The target is a peptidylprolyl isomerase from Pseudomonadota: MLKKTVANNKVVYLTYSIIDQNGAVFEQYDVPIGYVHGANSGLFEKIEATLAGHEEGERVEVILTPGDGFGQHQPELTFTDSIDNVPPQFRHVGASVSFENDAGESKEFRVTKIEDGKLTVDGNHPLAGQTVRFIVNIVDIRDATAEEIANGRPEDAGAPRLH

The starting design is an 89-residue minibinder: ESEIERLLKEIEKSSPEEFKKLLKKLAEIVKEKGEEKALRLVKRYSGEFEKLEEKGNYEGRLGDPPYRMNLFENLREFFIKKVKEILSQ

Backbone model:
């Protein structure tokens, strides 16, 4: 029986979870997401490359180092200041705070630590610096249309969006 | 244009808060019309949306920066696709 496999110019629908370096589930998304294989999908390159040749219905595990995925932790995105300089509504671990740099660009930081009258914020992605595990379930595979190939994304639901 | 078709157009443009309310309305309508498969789909996607609400944000990361996915928008689009398929049978 011929099974459909991941190959260039296929639309691949998947679900996924991300397991952090401590084995905890960081993210789980059970609604199918589609991408066009081989069309600059925007997926992490190691994920897309590892999926190639796998069959519809398969569960695929992909290990991403910081270089493959979420990048190294950048210490320069961590700031510590006296808690007295922070508005009261943000004085808790997990609070989100937006800061502007000198170029007027806004960036979101999270409070990661409050200790000894000081508060630390971190602008890194939570998984920065970690080797993580993606668990991918291949839900469905179909041929992409000429328009989907040209656009590099499925015409239906699931296409990744750029910011 | 039927009441369901009009509602689906509202859902396509909805915010997360509107989506939740519109799904409740759609569930009532499909239940009254005896559309059991559609009702099950609405209940399932209401549950998936609640998981996203509990997560606290709608950002999905499957690719390199600045490439990000809006998990709510994907859920909304896939829901619309599936419900239309069911109702066209």
């Amino acid at each position: 029986m011929l099974k459909k496999t991941v190959a260039n110019n296929k639309v691949v629908y998947l679900t996924y979870s991300i397991i952090d370096q401590n084995g905890a589930v960081f993210e789980q998304y059970d609604v199918p997401i589609g991408y066009v294989h081989g069309a600059n999908s925007g997926l992490f390159e190691k994920i897309e490359a590892t999926l190639a040749g796998h069959e519809e219905g398969e569960r695929v595990e992909v290990i991403l180092t910081p270089g493959d995925g979420f990048g190294q932790h950048q210490p320069e995105l961590t700031f510590t200041d006296s808690i007295d300089n922070v508005p009261p509504q943000f004085r808790h671990v997990g609070a989100s705070v937006s800061f502007e740099n000198d170029a007027g660009e806004s960036k979101e930081f999270r409070v990661t630590k409050i200790e000894d009258g000081k508060l630390t914020v971190d602008g890194n992605h939570p998984l920065a610096g970690q080797t993580v595990r993606f668990i991918v379930n291949i839900v469905d595979i179909r041929d992409a249309t000429a328009e989907e190939i040209a656009n590099g994304r499925p015409e239906d639901a699931g296409a990744p969006r750029l910011h | 244009e039927s009441e369901i078709e009009r509602l689906l157009k509202e859902i396509e443009k909805s915010s997360p808060e509107e989506f939740k309310k519109l799904l409740k309305k759609l569930a009532e309508i499909v239940k009254e019309k005896g559309e059991e498969k559609a009702l099950r789909l609405v209940k399932r996607y209401s549950g998936e949306f609640e998981k996203l609400e509990e997560k606290g944000n709608y950002e999905g990361r499957l690719g390199d920066p600045p490439y990000r996915m809006n998990l709510f928008e994907n859920l909304r689009e896939f829901f619309i696709k599936k419900v239309k398929e069911i109702l066209s049978q």

All structures and effects of edits described here are computed predictions, not measurements.

Would L71P strengthen the binder's predicted grip on the target? No, it greatly weakens it, and the starting design remains the current lead. In binder helix 4, L71 rests against target Y29 and hydrogen-bonds to it through the backbone. The mutant has no reliable placement on the target. Proline probably distorts the helix while also removing leucine's hydrophobic reach.

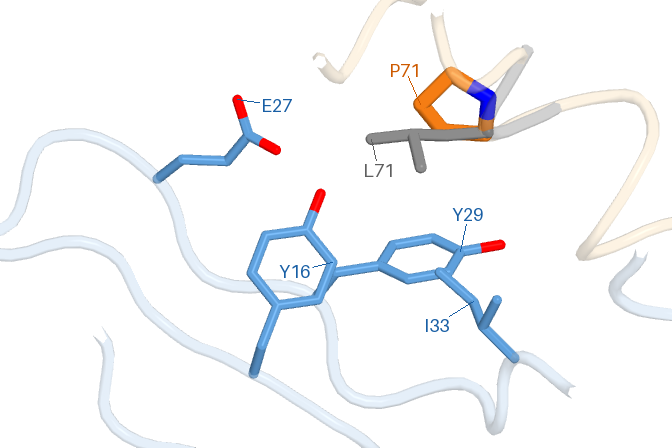
L71P overlaid on the earlier pose, with the old side chain gray, the new one orange, and target Y16, E27, Y29 and I33 blue. These views use one predicted model apiece and draw its polar contacts as dashes; a bond that most other predictions lack is treated as absent in the text.

What does E73D do to predicted affinity? It lowers it sharply. E73, in binder helix 4, forms a salt bridge with target R161, whereas the mutant's position on the target is uncertain. Aspartate keeps the charge but is shorter and less suited to helices, and either difference could matter.

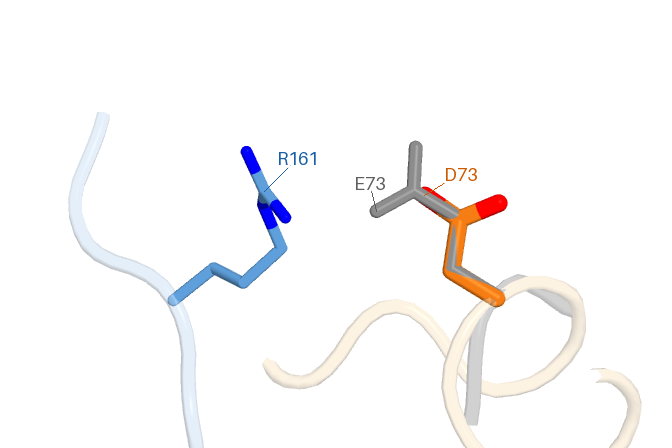
E73D overlaid on the earlier pose, beside target R161.

Does the L52K mutant show enhanced predicted affinity over the current lead? No, it is greatly diminished. L52, in binder helix 3, lies against target Y29, and with lysine no convincing complex emerges. A charged side chain is probably a poor cover for this aromatic ring.

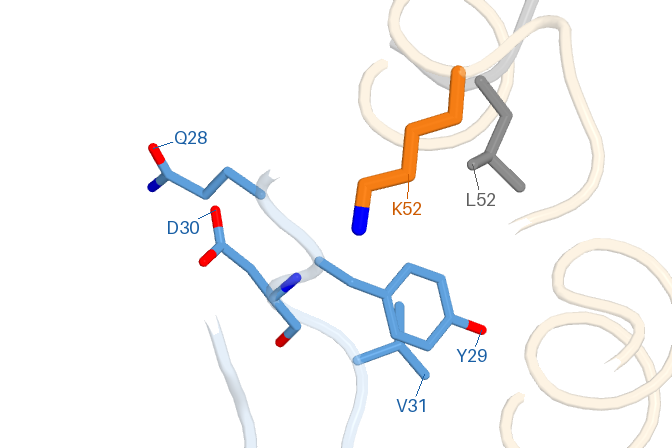
L52K overlaid on the earlier pose, near target Q28, Y29, D30 and V31.

How does K82F alter the way the binder is predicted to recognise the target? Recognition improves, and the edit is kept. Neither residue at this helix 4 position touches the target steadily. Elsewhere, binder Y67 gains contact with target L43, while binder F78 loses target A157. These changes do not clearly explain the gain.

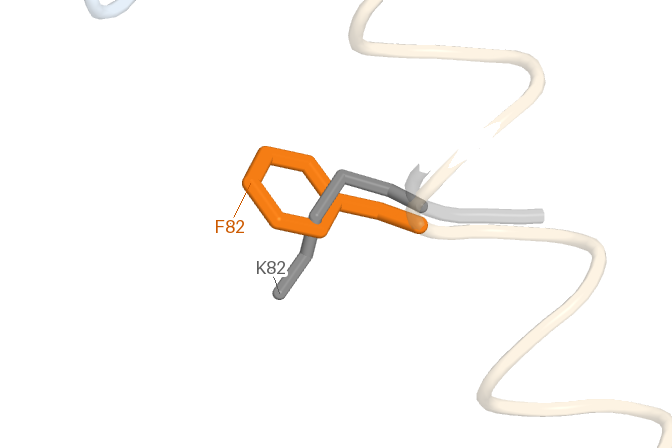
K82F, with no target residue close enough to be drawn.

Would K81Y strengthen the modelled grip? Yes, it strengthens it, and joins K82F in the current lead. K81, in binder helix 4, forms a salt bridge with target D156. Tyrosine instead lies along target A157, G158 and P160 and hydrogen-bonds to the backbone of A159. A broad ring with a polar tip seems to suit this loop, whose small residues leave the backbone accessible. Binder E77 and F78 also gain contacts with target A157.

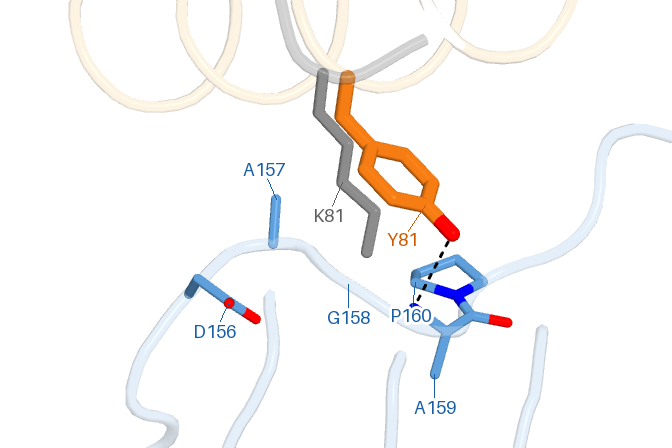
K81Y beside target D156, A157, G158, A159 and P160.

What does R61A/D64P/Y67S/M69I do to predicted affinity? It raises it, and all four edits, in the binder loop between helices 3 and 4, are carried forward. A61 keeps arginine's contact with target F70 and adds a hydrogen bond from its backbone to target E27. P64 settles against target F44, which aspartate only grazes. S67 and I69 preserve contacts with target G42 and I33 respectively, while binder Y81 loses its hydrogen bond. Proline may stiffen the loop and better match an aromatic neighbour, but no single edit can be credited.

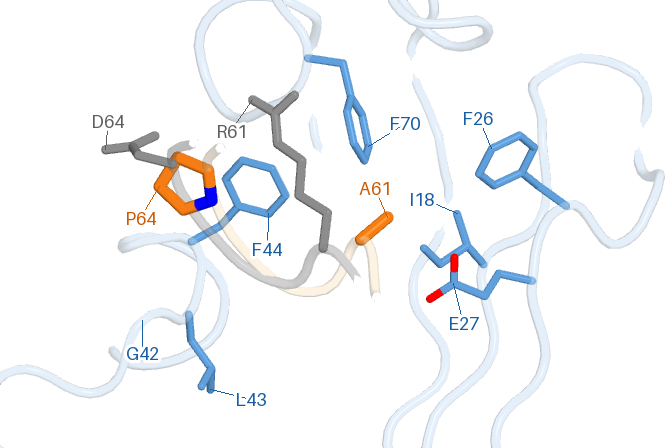
R61A and D64P, with target residues including E27, G42, F44 and F70.

Does the L62K mutant show enhanced computed affinity? No, it is much diminished. In the binder loop, L62 nestles among target Y16, L43 and F134. Lysine keeps the backbone hydrogen bond with target F44 and touches G42 and L43, but loses Y16 and F134. Binder A61 also loses its bond to target E27. This hydrophobic pocket probably accommodates a charge poorly.

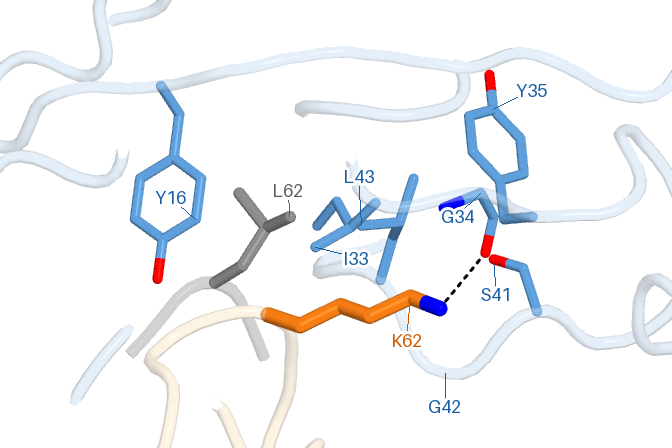
L62K, with target residues including Y16, G42 and L43.

How does L62Y alter predicted recognition? Recognition worsens, though less than with lysine. Tyrosine retains contact with target Y16 and L43 and the backbone bond with F44, and adds I33 and G42, but it too loses F134. Both mutants suggest that leucine's fit in the pocket matters more than extra contacts nearby.

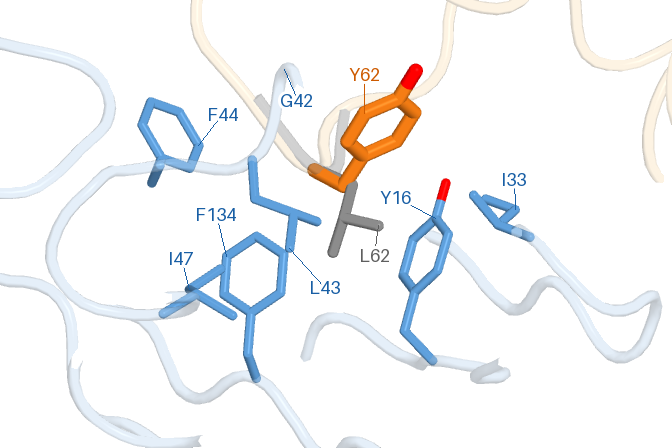
L62Y, with target residues including Y16, I33, L43, F44 and F134.

Would L71A tighten the predicted grip? No, it loosens it greatly. Alanine in binder helix 4 still touches target Y29 and keeps the backbone hydrogen bond. The binder loop's contacts change, however: A61 trades target E27 and F70 for a bond to Y16, and binder S67 leaves target G42. Leucine's bulk may both cover target Y29 and support the loop.

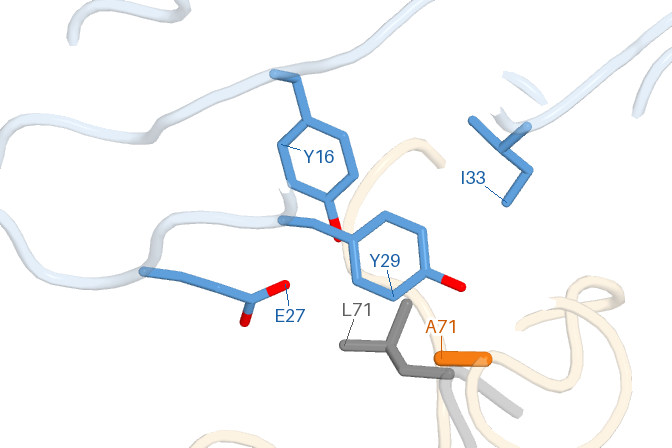
L71A near target Y16, E27, Y29 and I33.

What does E48R/P64I/R68T/F78W do to expected affinity? It lowers it steeply, leaving no dependable bound arrangement. In the current lead, binder E48 in helix 3 sits near the like-charged target D30, so arginine looks plausible. In the binder loop, P64 meets target F44, and R68 only brushes the target. Binder F78 in helix 4 fits among target Y13, V31, P32, A157 and P160. Tryptophan might crowd that space, but the effects of the four edits cannot be separated.

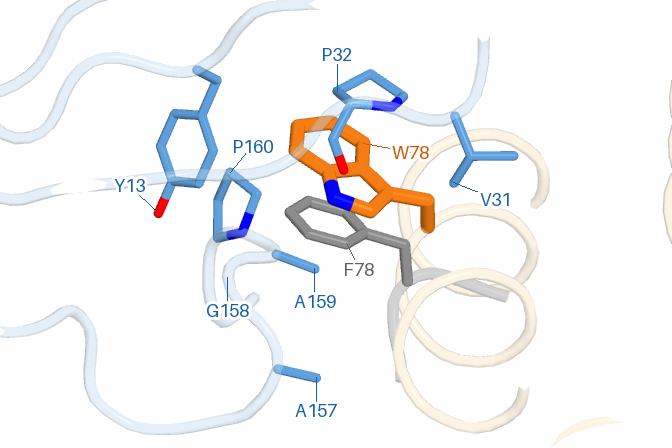
F78W, with target residues including Y13, V31, P32, A157 and P160.

Does the L52F/L71M/L75S/Y81T mutant show enhanced predicted affinity? No, it is severely diminished, and how it would dock is unclear. Binder L52, L71 and L75, from helices 3 and 4, all engage target Y29, while binder Y81 touches target A159. Reshaping so much of the surface around target Y29 may spoil the fit, though no one edit can be blamed.

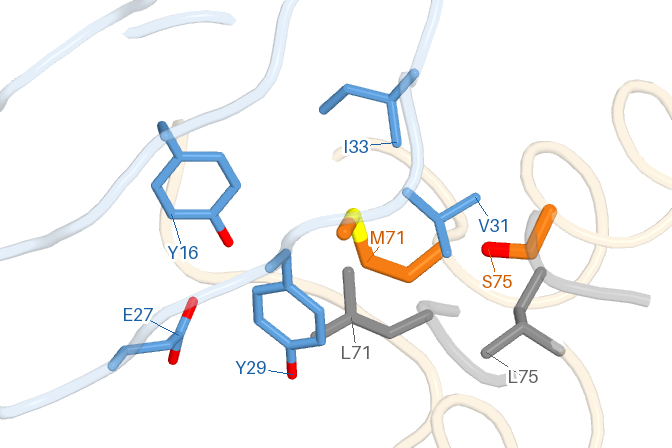
L71M and L75S near target Y16, E27, Y29, V31 and I33.

How does L75W alter modelled recognition? Recognition becomes far worse. L75, in binder helix 4, touches target V31 and bonds through its backbone to target Y29. Tryptophan touches both, but the binder shifts, and its positions 71, 74 and 75 all lose their hydrogen bonds to target Y29. The salt bridge from binder K51 to target D30 also breaks. The large ring appears to act as a wedge.

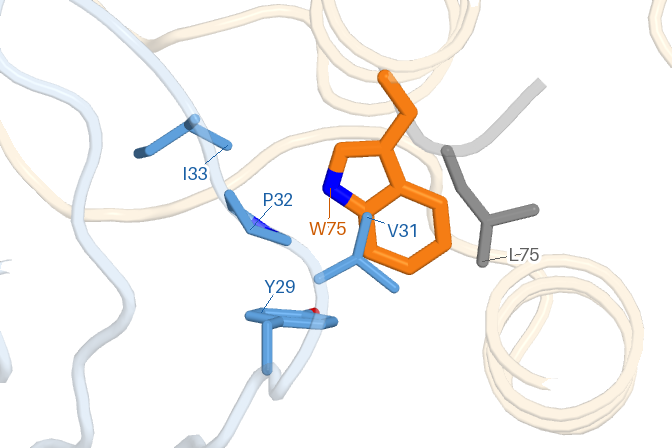
L75W beside target Y29, V31, P32 and I33.

Would A61K/E77I/F78L/Y81Q strengthen predicted binding? No, it weakens it greatly, and no trustworthy complex results. In the current lead, binder loop residue A61 meets target E27 and F70, while E77, F78 and Y81 in binder helix 4 hold the target loop from A157 to P160. Losing two aromatic rings there is a plausible cause, but the other edits could also contribute.

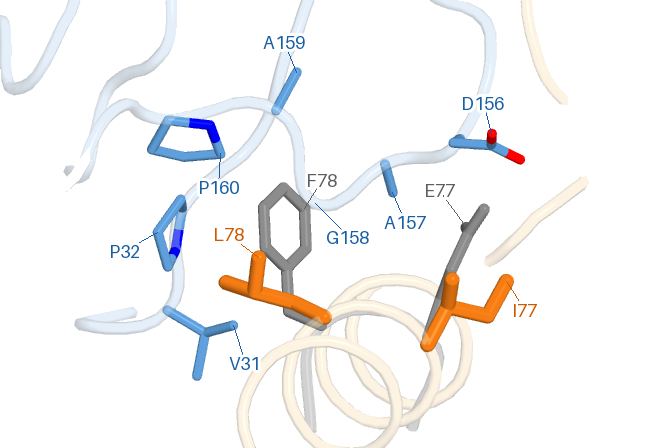
F78L and E77I overlaid on the earlier pose, near target V31, P32 and D156 through P160.

What does K51R do to predicted affinity? It leaves it about unchanged, so the edit is not kept. Arginine in binder helix 3 preserves lysine's salt bridge with target D30 and adds contact with target Q28, while binder E77 and F78 lose target A157. Either positive side chain seems adequate here.

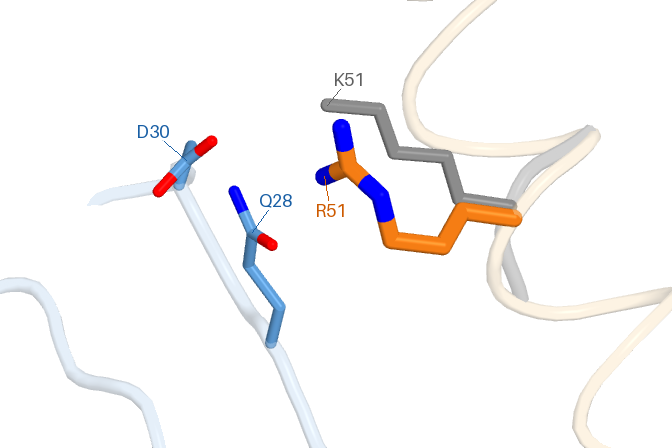
K51R beside target Q28 and D30.

Does the E77K mutant show enhanced computed affinity over the current lead? No, it is comparable, and the lead stands. Glutamate in binder helix 4 touches target A157 and bonds to its backbone, whereas lysine touches target D156 without forming a salt bridge. The binder loop both gains and loses contacts. These exchanges may roughly cancel.

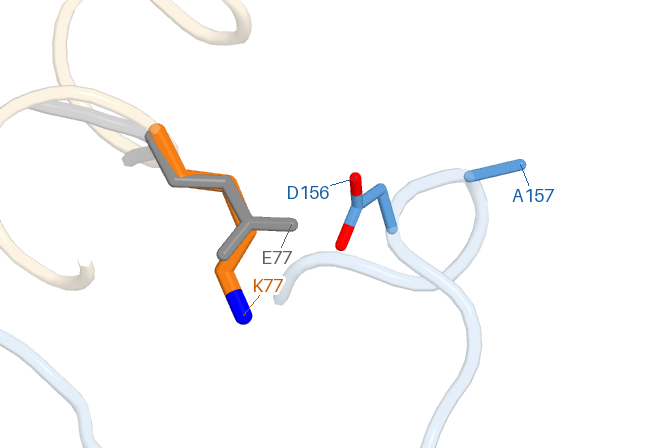
E77K beside target D156 and A157.

How does Y45F/K55L/R68Y/L71M alter predicted recognition? Recognition worsens drastically, and the mutant cannot be placed with confidence. In the current lead, helix 3 residues Y45 and K55 respectively touch target V31 and form a salt bridge with target E27. Binder R68 skims the target, and binder L71 meets target Y29. Removing the bridging charge or replacing L71 could be costly, but neither is isolated here.

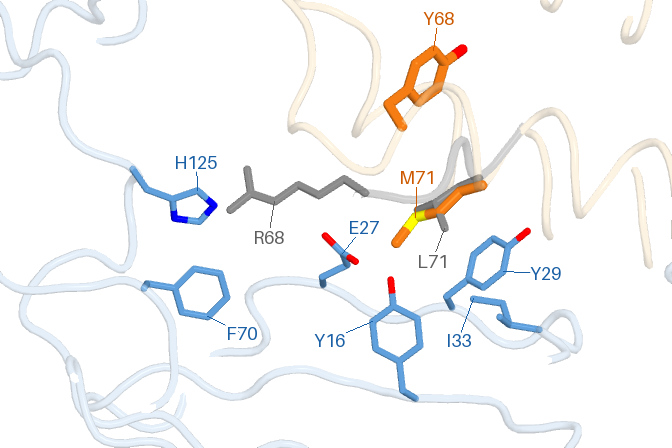
L71M and R68Y overlaid on the earlier pose, with target residues including Y29, F70 and H125.

The best design overall carries R61A/D64P/Y67S/M69I/K81Y/K82F and is predicted to bind far better than the start, with a confidently modelled interface. Its sequence is: ESEIERLLKEIEKSSPEEFKKLLKKLAEIVKEKGEEKALRLVKRYSGEFEKLEEKGNYEGALGPPPSRINLFENLREFFIYFVKEILSQ

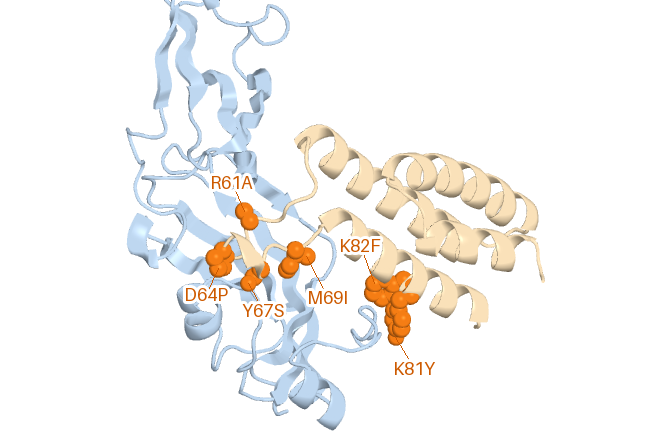
The whole final complex, with the target pale blue, the binder pale orange and side chains that differ from the start as orange spheres.

The predictions favor a close hydrophobic fit around target Y29 and V31, supplied by binder leucines 52, 71 and 75, with hydrogen bonds to target Y29 from binder N74 and the helix 4 backbone. They also favor leucine at binder position 62, in the pocket of target Y16, L43 and F134. The surrounding binder loop does better with A61, P64, S67 and I69 as a set.

Along the target loop from A157 to P160, the predictions favor aromatic rings: binder F78, Y81 and F82, the last of which touches target P160 in the final complex. Positive side chains at binder positions 51 and 55 pair with target D30 and E27. Binder position 51 accepts lysine or arginine, and position 77 glutamate or lysine.

On the binder, the predictions argue against lysine at 52 or 62, tyrosine at 62, proline or alanine at 71, tryptophan at 75 and, at least in the starting design, aspartate at 73.